Substitutions in a nanobody against YtxJ

The target is the bacillithiol system redox-active protein YtxJ from Bacteroidota.

Target sequence: MDWNYINQLSELEAAIKLSEDKPVLLFKHSTRCSISTGALSRLERKWETETGKKVTPYFLDLIRYRQLSDAIAIQTGVQHESPQLIVLHKGKVLYSASHNGIVYDEIIESLHAA

Starting nanobody, numbered sequentially along the chain: ELQLVESGGGLVQAGGSLTVSCAASGDISKVFKMGWSRQAPGKERELVAEIYFDGGTNYADTVKGRFTISRDNAKNTLYLQMNSLKPEDTAMYYCAAIQGVLFSSDYDHWGQGTQVTVSG

Backbone model:
Amino acid sequence: MDWNYINQLSELEAAIKLSEDKPVLLFKHSTRCSISTGALSRLERKWETETGKKVTPYFLDLIRYRQLSDAIAIQTGVQHESPQLIVLHKGKVLYSASHNGIVYDEIIESLHAA
Amino acid sequence: ELQLVESGGGLVQAGGSLTVSCAASGDISKVFKMGWSRQAPGKERELVAEIYFDGGTNYADTVKGRFTISRDNAKNTLYLQMNSLKPEDTAMYYCAAIQGVLFSSDYDHWGQGTQVTVSG
């Protein structure tokens, strides 16, 4: 997977604006949490080159950038969880899941509804 | 509904300084981004400066090093400090905000503007 990293609000804004054209995946990760590490590993193992053509993946490190997580909750209306994955397209939340509820096949299914 | 009212405009000599203010009708601490844009007669409105709710800023190249955007969340007020003013800075200055970037890709709350005129 080729992650795009979000480290400041201007980068989050740009990602949300790009979601008007192509779906965007926001992955909120805590490097100190085994559940986050497990969710990341499962996602990366199933990720295919064709997936990156359908959705642009963005990575947020919650340890370093808690303000970004607060902004996502305010902007999307999705209550903060960690780990959490949110798919955005055309001003809508297509998919949101947390912890062990993050499932690759469900993410792919949400993109077909786009 | 967030309302924005600018003040502090006026006539100033080239090389001088001026601060314009924007009073908001509500809590700006959760507003995603606020900014100042300007429009000279016969020209398109252009972004001058913007500030995110975490304090991050961005400036137009034409004002970098001369203008400073800031905000006071306790007073629900946005400021633009303008130094080393030039005649080309003459414009109507508008305060603007995006409360939620998911629903809008551009500024969607605007004030009525305050005139800044730089002579000399």

All structures and binding effects here are computed, and only experiments could confirm them.

What does L102D, in the nanobody's CDR3, do to predicted affinity? It lowers it. L102 rests against the target's Q75, T76, L88 and G91, whereas the aspartate variant cannot be placed reliably. A charged group probably pays dearly for giving up water on this partly hydrophobic patch. The starting design remains the parent, the best design so far.

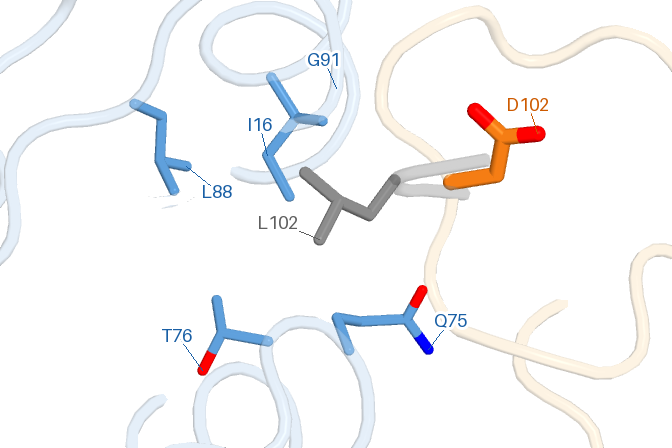
L102D laid onto the parent's pose, with the old side chain gray, the new one orange, and target residues I16, Q75, T76, L88 and G91 blue. These views use one predicted model apiece and draw its polar contacts as dashes; only those that persist from model to model count as bonds in the text.

Is modelled binding tighter, looser or the same with K33R in CDR1? About the same, so lysine stays. Arginine keeps the salt bridge to target E13 and avoids lysine's closeness to the positive target K17, but binder S105 loses its contacts with K17. Either positive side chain seems to serve.

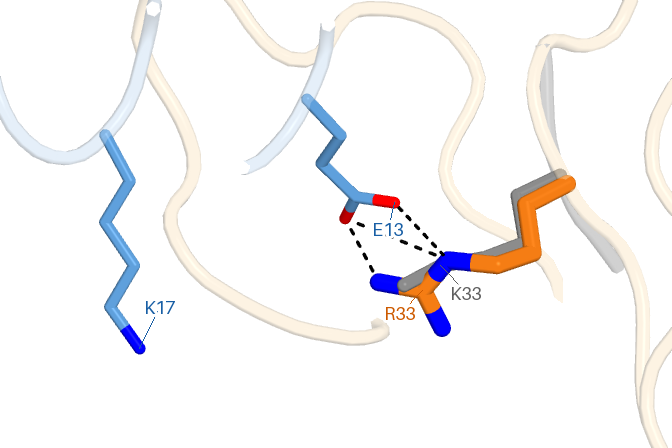
K33R with target residues E13 and K17.

If Q99K in CDR3 were the only difference from the parent, would predicted binding hold steady? Yes, roughly, and the parent stands. Q99 makes a backbone hydrogen bond with target Q75, which lysine only grazes, and binder S105 stops packing against target K17. These contacts appear to matter little here.

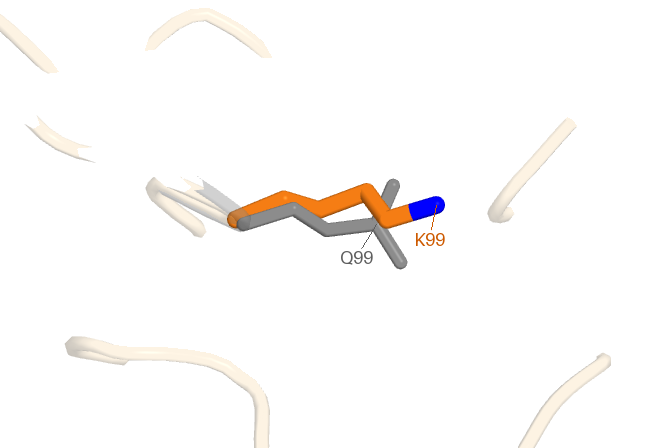
Q99K, with no target residue near enough to be drawn.

How does Y52L in CDR2 affect the modelled bound state? It destabilises it, and tyrosine is retained. Y52 lies against target L9 and S10 and hydrogen bonds to E13, while the leucine variant has no dependable pose. Leucine offers neither the flat ring nor the hydroxyl, and either may be missed.

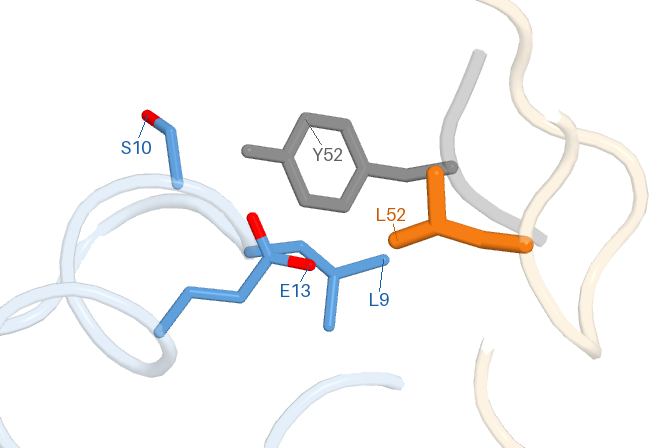
Y52L with target residues L9, S10 and E13.

Do G100S and S105W together in CDR3 improve predicted binding? No, they are a regression and are dropped. In the parent, G100 just brushes target Q75, and S105 meets target K17 through packing and a backbone hydrogen bond. The variant's placement is uncertain, and the blame cannot be divided between the two substitutions.

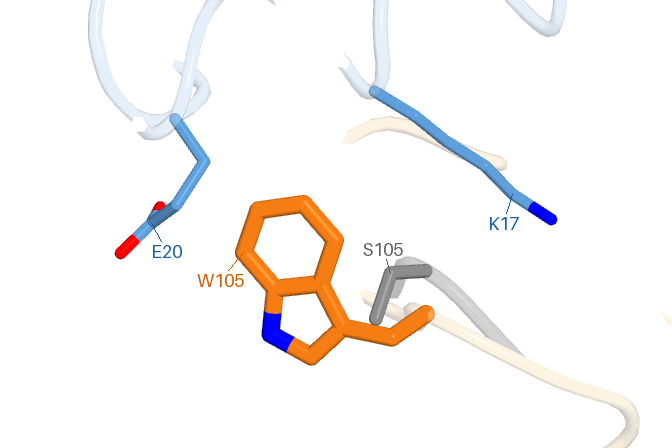
S105W with target residues K17 and E20.

Is computed binding better after F32N in CDR1, or not? It is worse, so F32 stays. The ring spans target L9, E13 and Q75, linking two helical stretches, and with asparagine no convincing pose emerges. A small polar amide probably cannot replace that broad nonpolar surface.

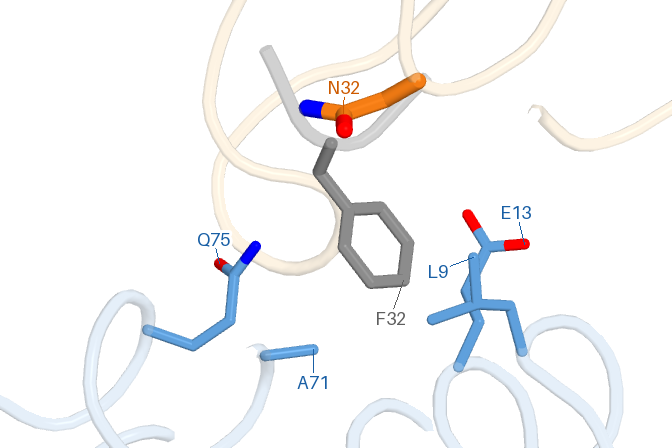
F32N with target residues L9, E13, A71 and Q75.

What happens to predicted affinity with F53N in CDR2? It increases, and this variant becomes the parent. F53 packs against target L9 and A71, whereas asparagine only skims L9 and Q67. Elsewhere, binder F32 reaches target A71, binder D54 hydrogen bonds to the backbone of target L9, and binder F103 meets target I16, although binder V101 loses its hold on target I16 and Q75. The gain may come from neighbours resettling more than from asparagine itself.

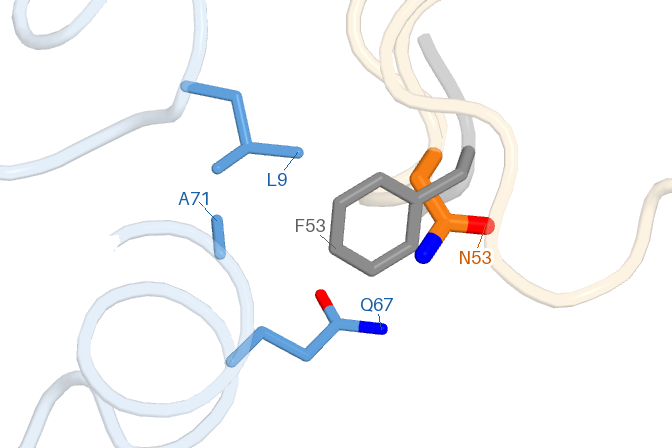
F53N with target residues L9, Q67 and A71.

What is the verdict on F32K: tighter, looser or the same? Far looser, by prediction, and it is set aside. In this parent F32 covers target L9, E13 and A71, while the lysine variant finds no reliable placement. Even with acidic E13 nearby, the site seems to prefer a hydrophobic ring to a positive charge.

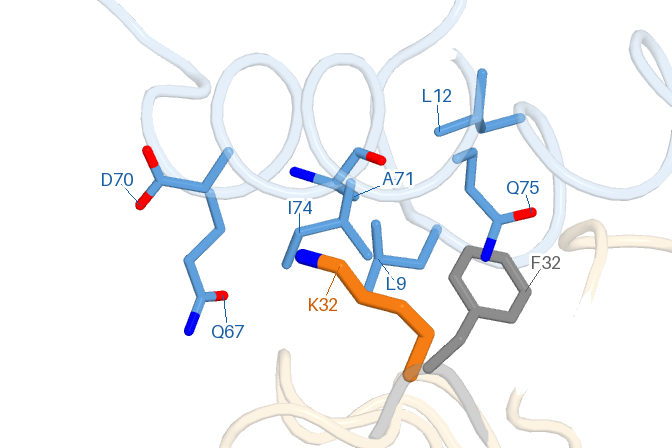
F32K laid onto the parent's pose, with target residues including L9, L12, A71 and Q75.

With D54W in CDR2 as the sole change, would modelled binding stay the same? No, it would fall sharply, so aspartate is kept. D54 sits against target L9 and hydrogen bonds to its backbone, and the tryptophan variant's pose is unresolved. Tryptophan cannot accept a hydrogen bond as aspartate does, and may be too bulky for the start of this helix.

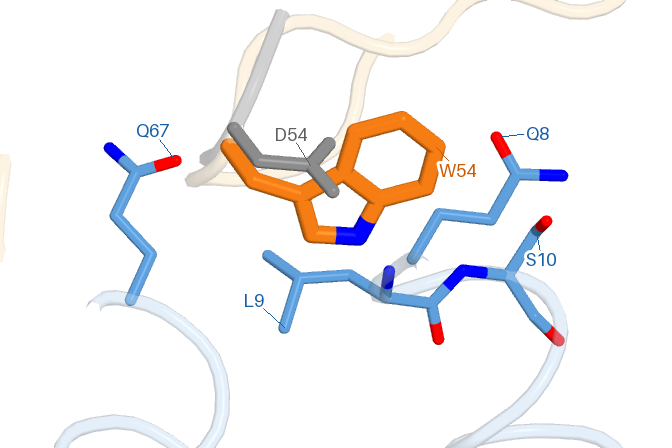
D54W laid onto the parent's pose, with target residues Q8, L9, S10 and Q67.

How would you describe the joint impact of N53A and S105G on the computed complex? It is stabilised, and both are carried forward. A53 makes a backbone hydrogen bond with target Q67, which asparagine hardly reached, while G105 gives up serine's packing against target K17. Binder L102 gains contact with target I16 and a backbone hydrogen bond to Q75. Smaller residues may let the loops settle, but neither substitution can be credited alone.

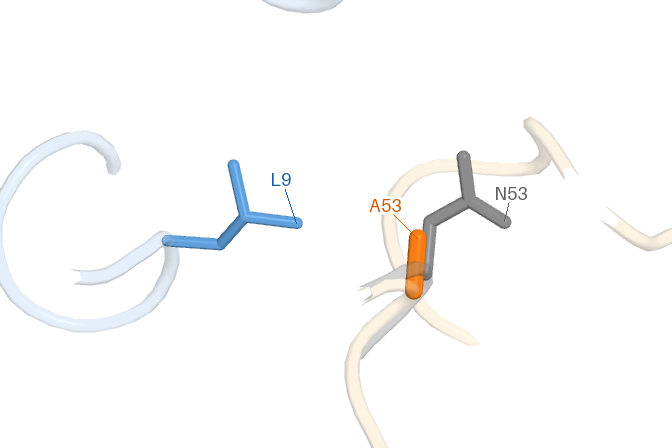
N53A with target residue L9.

Does G100L represent an improvement in predicted binding? Yes, a large one, and it joins the parent. Glycine's backbone hydrogen bond with target Q75 gives way to leucine packing against target I74. The pose shifts: binder V101 gains target E13, I16 and K17, while binder L102 stops packing against target Q75 and binder F103 leaves target L88 and G91. The new hydrophobic pairing and the reseated CDR3 plausibly outweigh those losses.

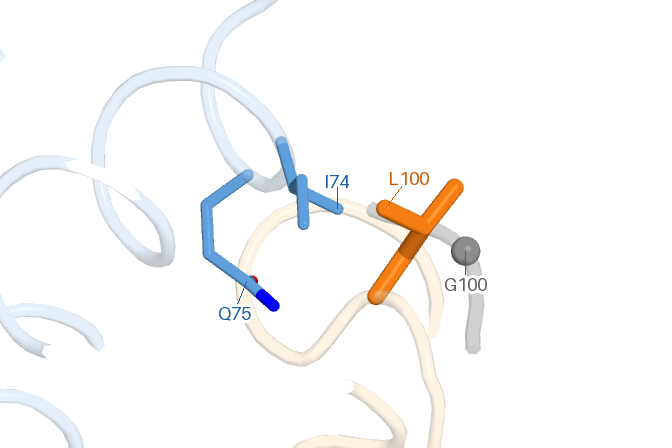
G100L with target residues I74 and Q75.

Is binding expected to be better after F32L plus V101L? No, worse, and neither is kept. F32 touches target L9, E13, A71 and Q75, but leucine retains only L9. At binder position 101, leucine preserves valine's contacts with target E13, I16 and Q75 but loses K17. Both changes conserve hydrophobicity, so shape probably matters, though this round cannot say at which position.

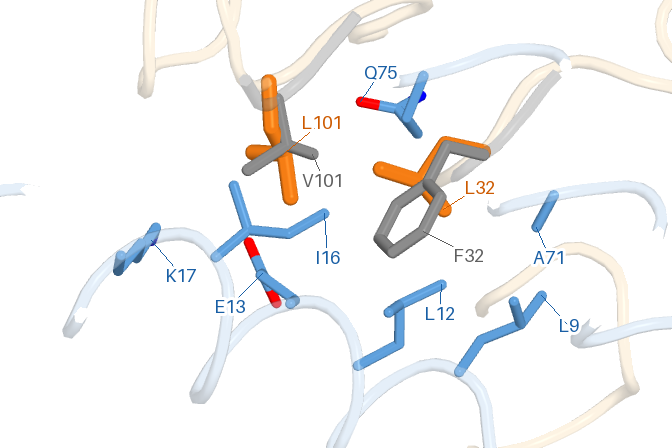
F32L and V101L with target residues including L9, E13, I16, K17 and Q75.

What effect does A53F have on predicted affinity? Nothing discernible, so alanine stays. The restored ring packs against target L9, Q67 and A71, and the backbone hydrogen bond to Q67 survives. Extra contact need not bring extra benefit. The contacts do not explain why phenylalanine is neutral here when replacing it helped earlier.

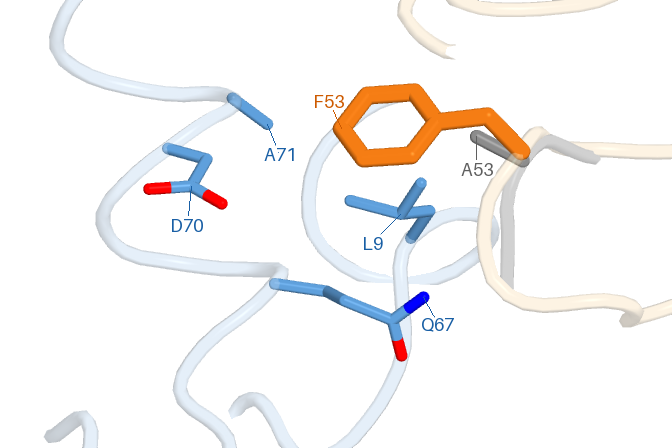
A53F with target residues L9, Q67, D70 and A71.

Does V101N leave modelled binding tighter, looser or the same? Much looser, and the parent is unchanged. Valine lies against target E13, I16 and K17 and makes a backbone hydrogen bond to Q75, while asparagine keeps just a glancing contact with Q75. Binder K30, F32 and L102 also lose target I74, Q75 and L88 respectively, though L102 gains packing against Q75. Valine's compact nonpolar shape probably helps seat the surrounding interface.

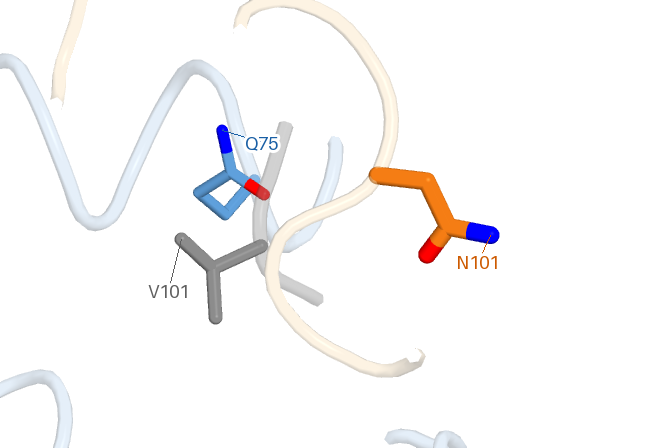
V101N beside target Q75, with the parent laid onto the new pose.

If only K33N separated a variant from the parent, would predicted binding be unchanged? No, it would drop steeply, so K33 remains. Neutral asparagine cannot form lysine's salt bridge with target E13, and the variant has no trustworthy pose. Since arginine was tolerated earlier, a long, positive side chain seems to be what counts.

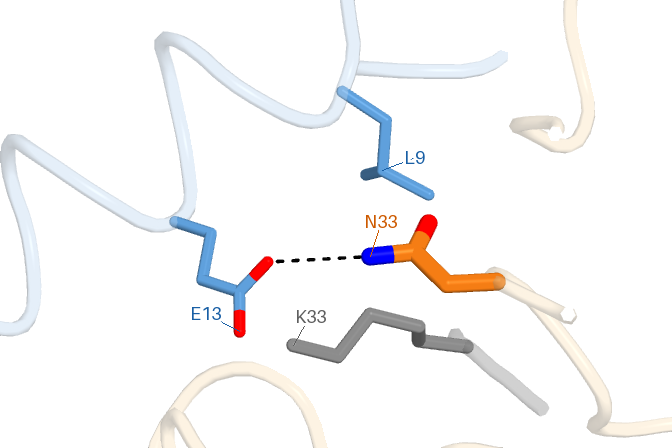
K33N with target residues L9 and E13.

What do F32L and A53V together do to the modelled bound state? They destabilise it greatly and are discarded. L32 keeps target L9 and E13 but loses A71 and Q75. V53 touches target L9 but lacks alanine's backbone hydrogen bond to Q67, and binder L102 loses target T76. Branched valine may constrain CDR2, but its effect cannot be separated from the missing ring.

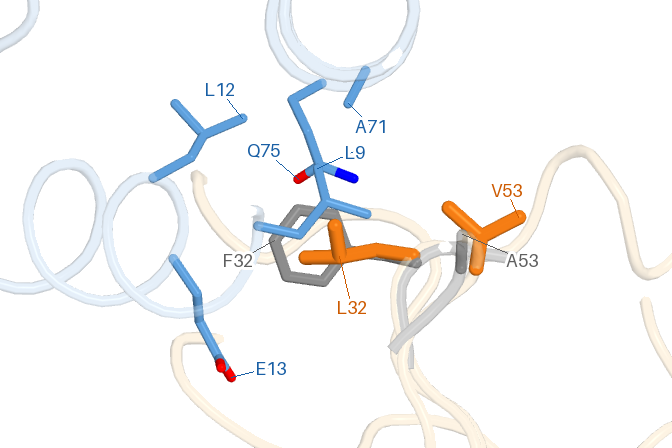
F32L and A53V with target residues L9, L12, E13, A71 and Q75.

Is F32L paired with L102F an improvement? No, it is a predicted regression, and the parent stands. L32 scarcely reaches target L9 and A71. F102 keeps target I16 and the backbone bond to Q75, but trades T76, L88 and G91 for L12 and E13. In the shifted pose, binder V101 gains packing against target I74 and Q75, binder K30 loses I74, and binder A53 and Q99 lose their backbone hydrogen bonds. Either substitution could be responsible.

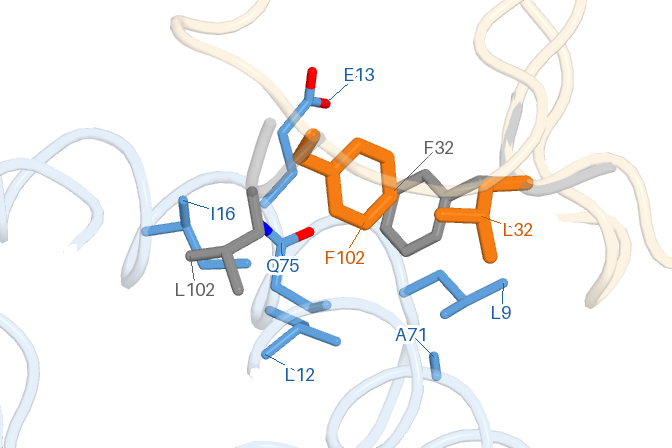
F32L and L102F, with the parent laid onto the new pose and target residues including L9, L12, E13 and I16.

The best design overall carries F53A, G100L and S105G, and is predicted to bind far better than the start, with a confidently modelled interface.

Its sequence: ELQLVESGGGLVQAGGSLTVSCAASGDISKVFKMGWSRQAPGKERELVAEIYADGGTNYADTVKGRFTISRDNAKNTLYLQMNSLKPEDTAMYYCAAIQLVLFSGDYDHWGQGTQVTVSG

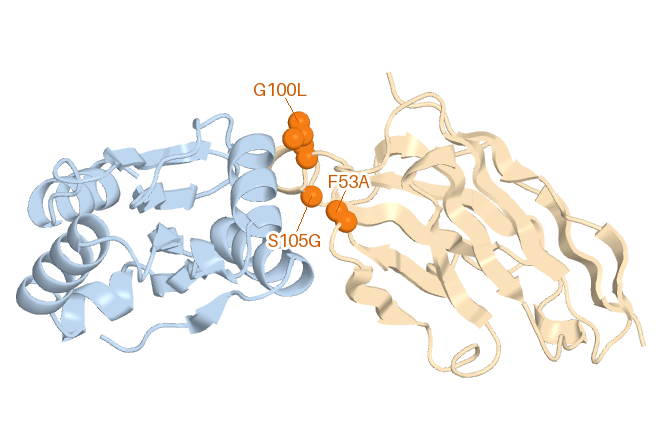
The whole final complex, with the target pale blue, the binder pale orange, and side chains that differ from the start as orange spheres.

What, then, does this target want from a binder? The predictions favour well-fitted hydrophobic side chains across its helices: binder F32 over target L9 and A71, binder L100 on target I74, binder V101 against target I16, and binder L102 reaching target T76 and L88. They also favour specific polar partners, with lysine or arginine at binder position 33 and tyrosine at 52 engaging target E13, and aspartate at 54 meeting the backbone of target L9.

Small residues suffice at binder positions 53 and 105, and position 99 tolerates lysine. The predictions argue against polar or charged replacements at 32, 101 and 102, tryptophan at 54, leucine at 52 and loss of the charge at 33. Even hydrophobic swaps call for care: every variant carrying F32L is predicted to bind worse than its parent, although that substitution is never tried alone.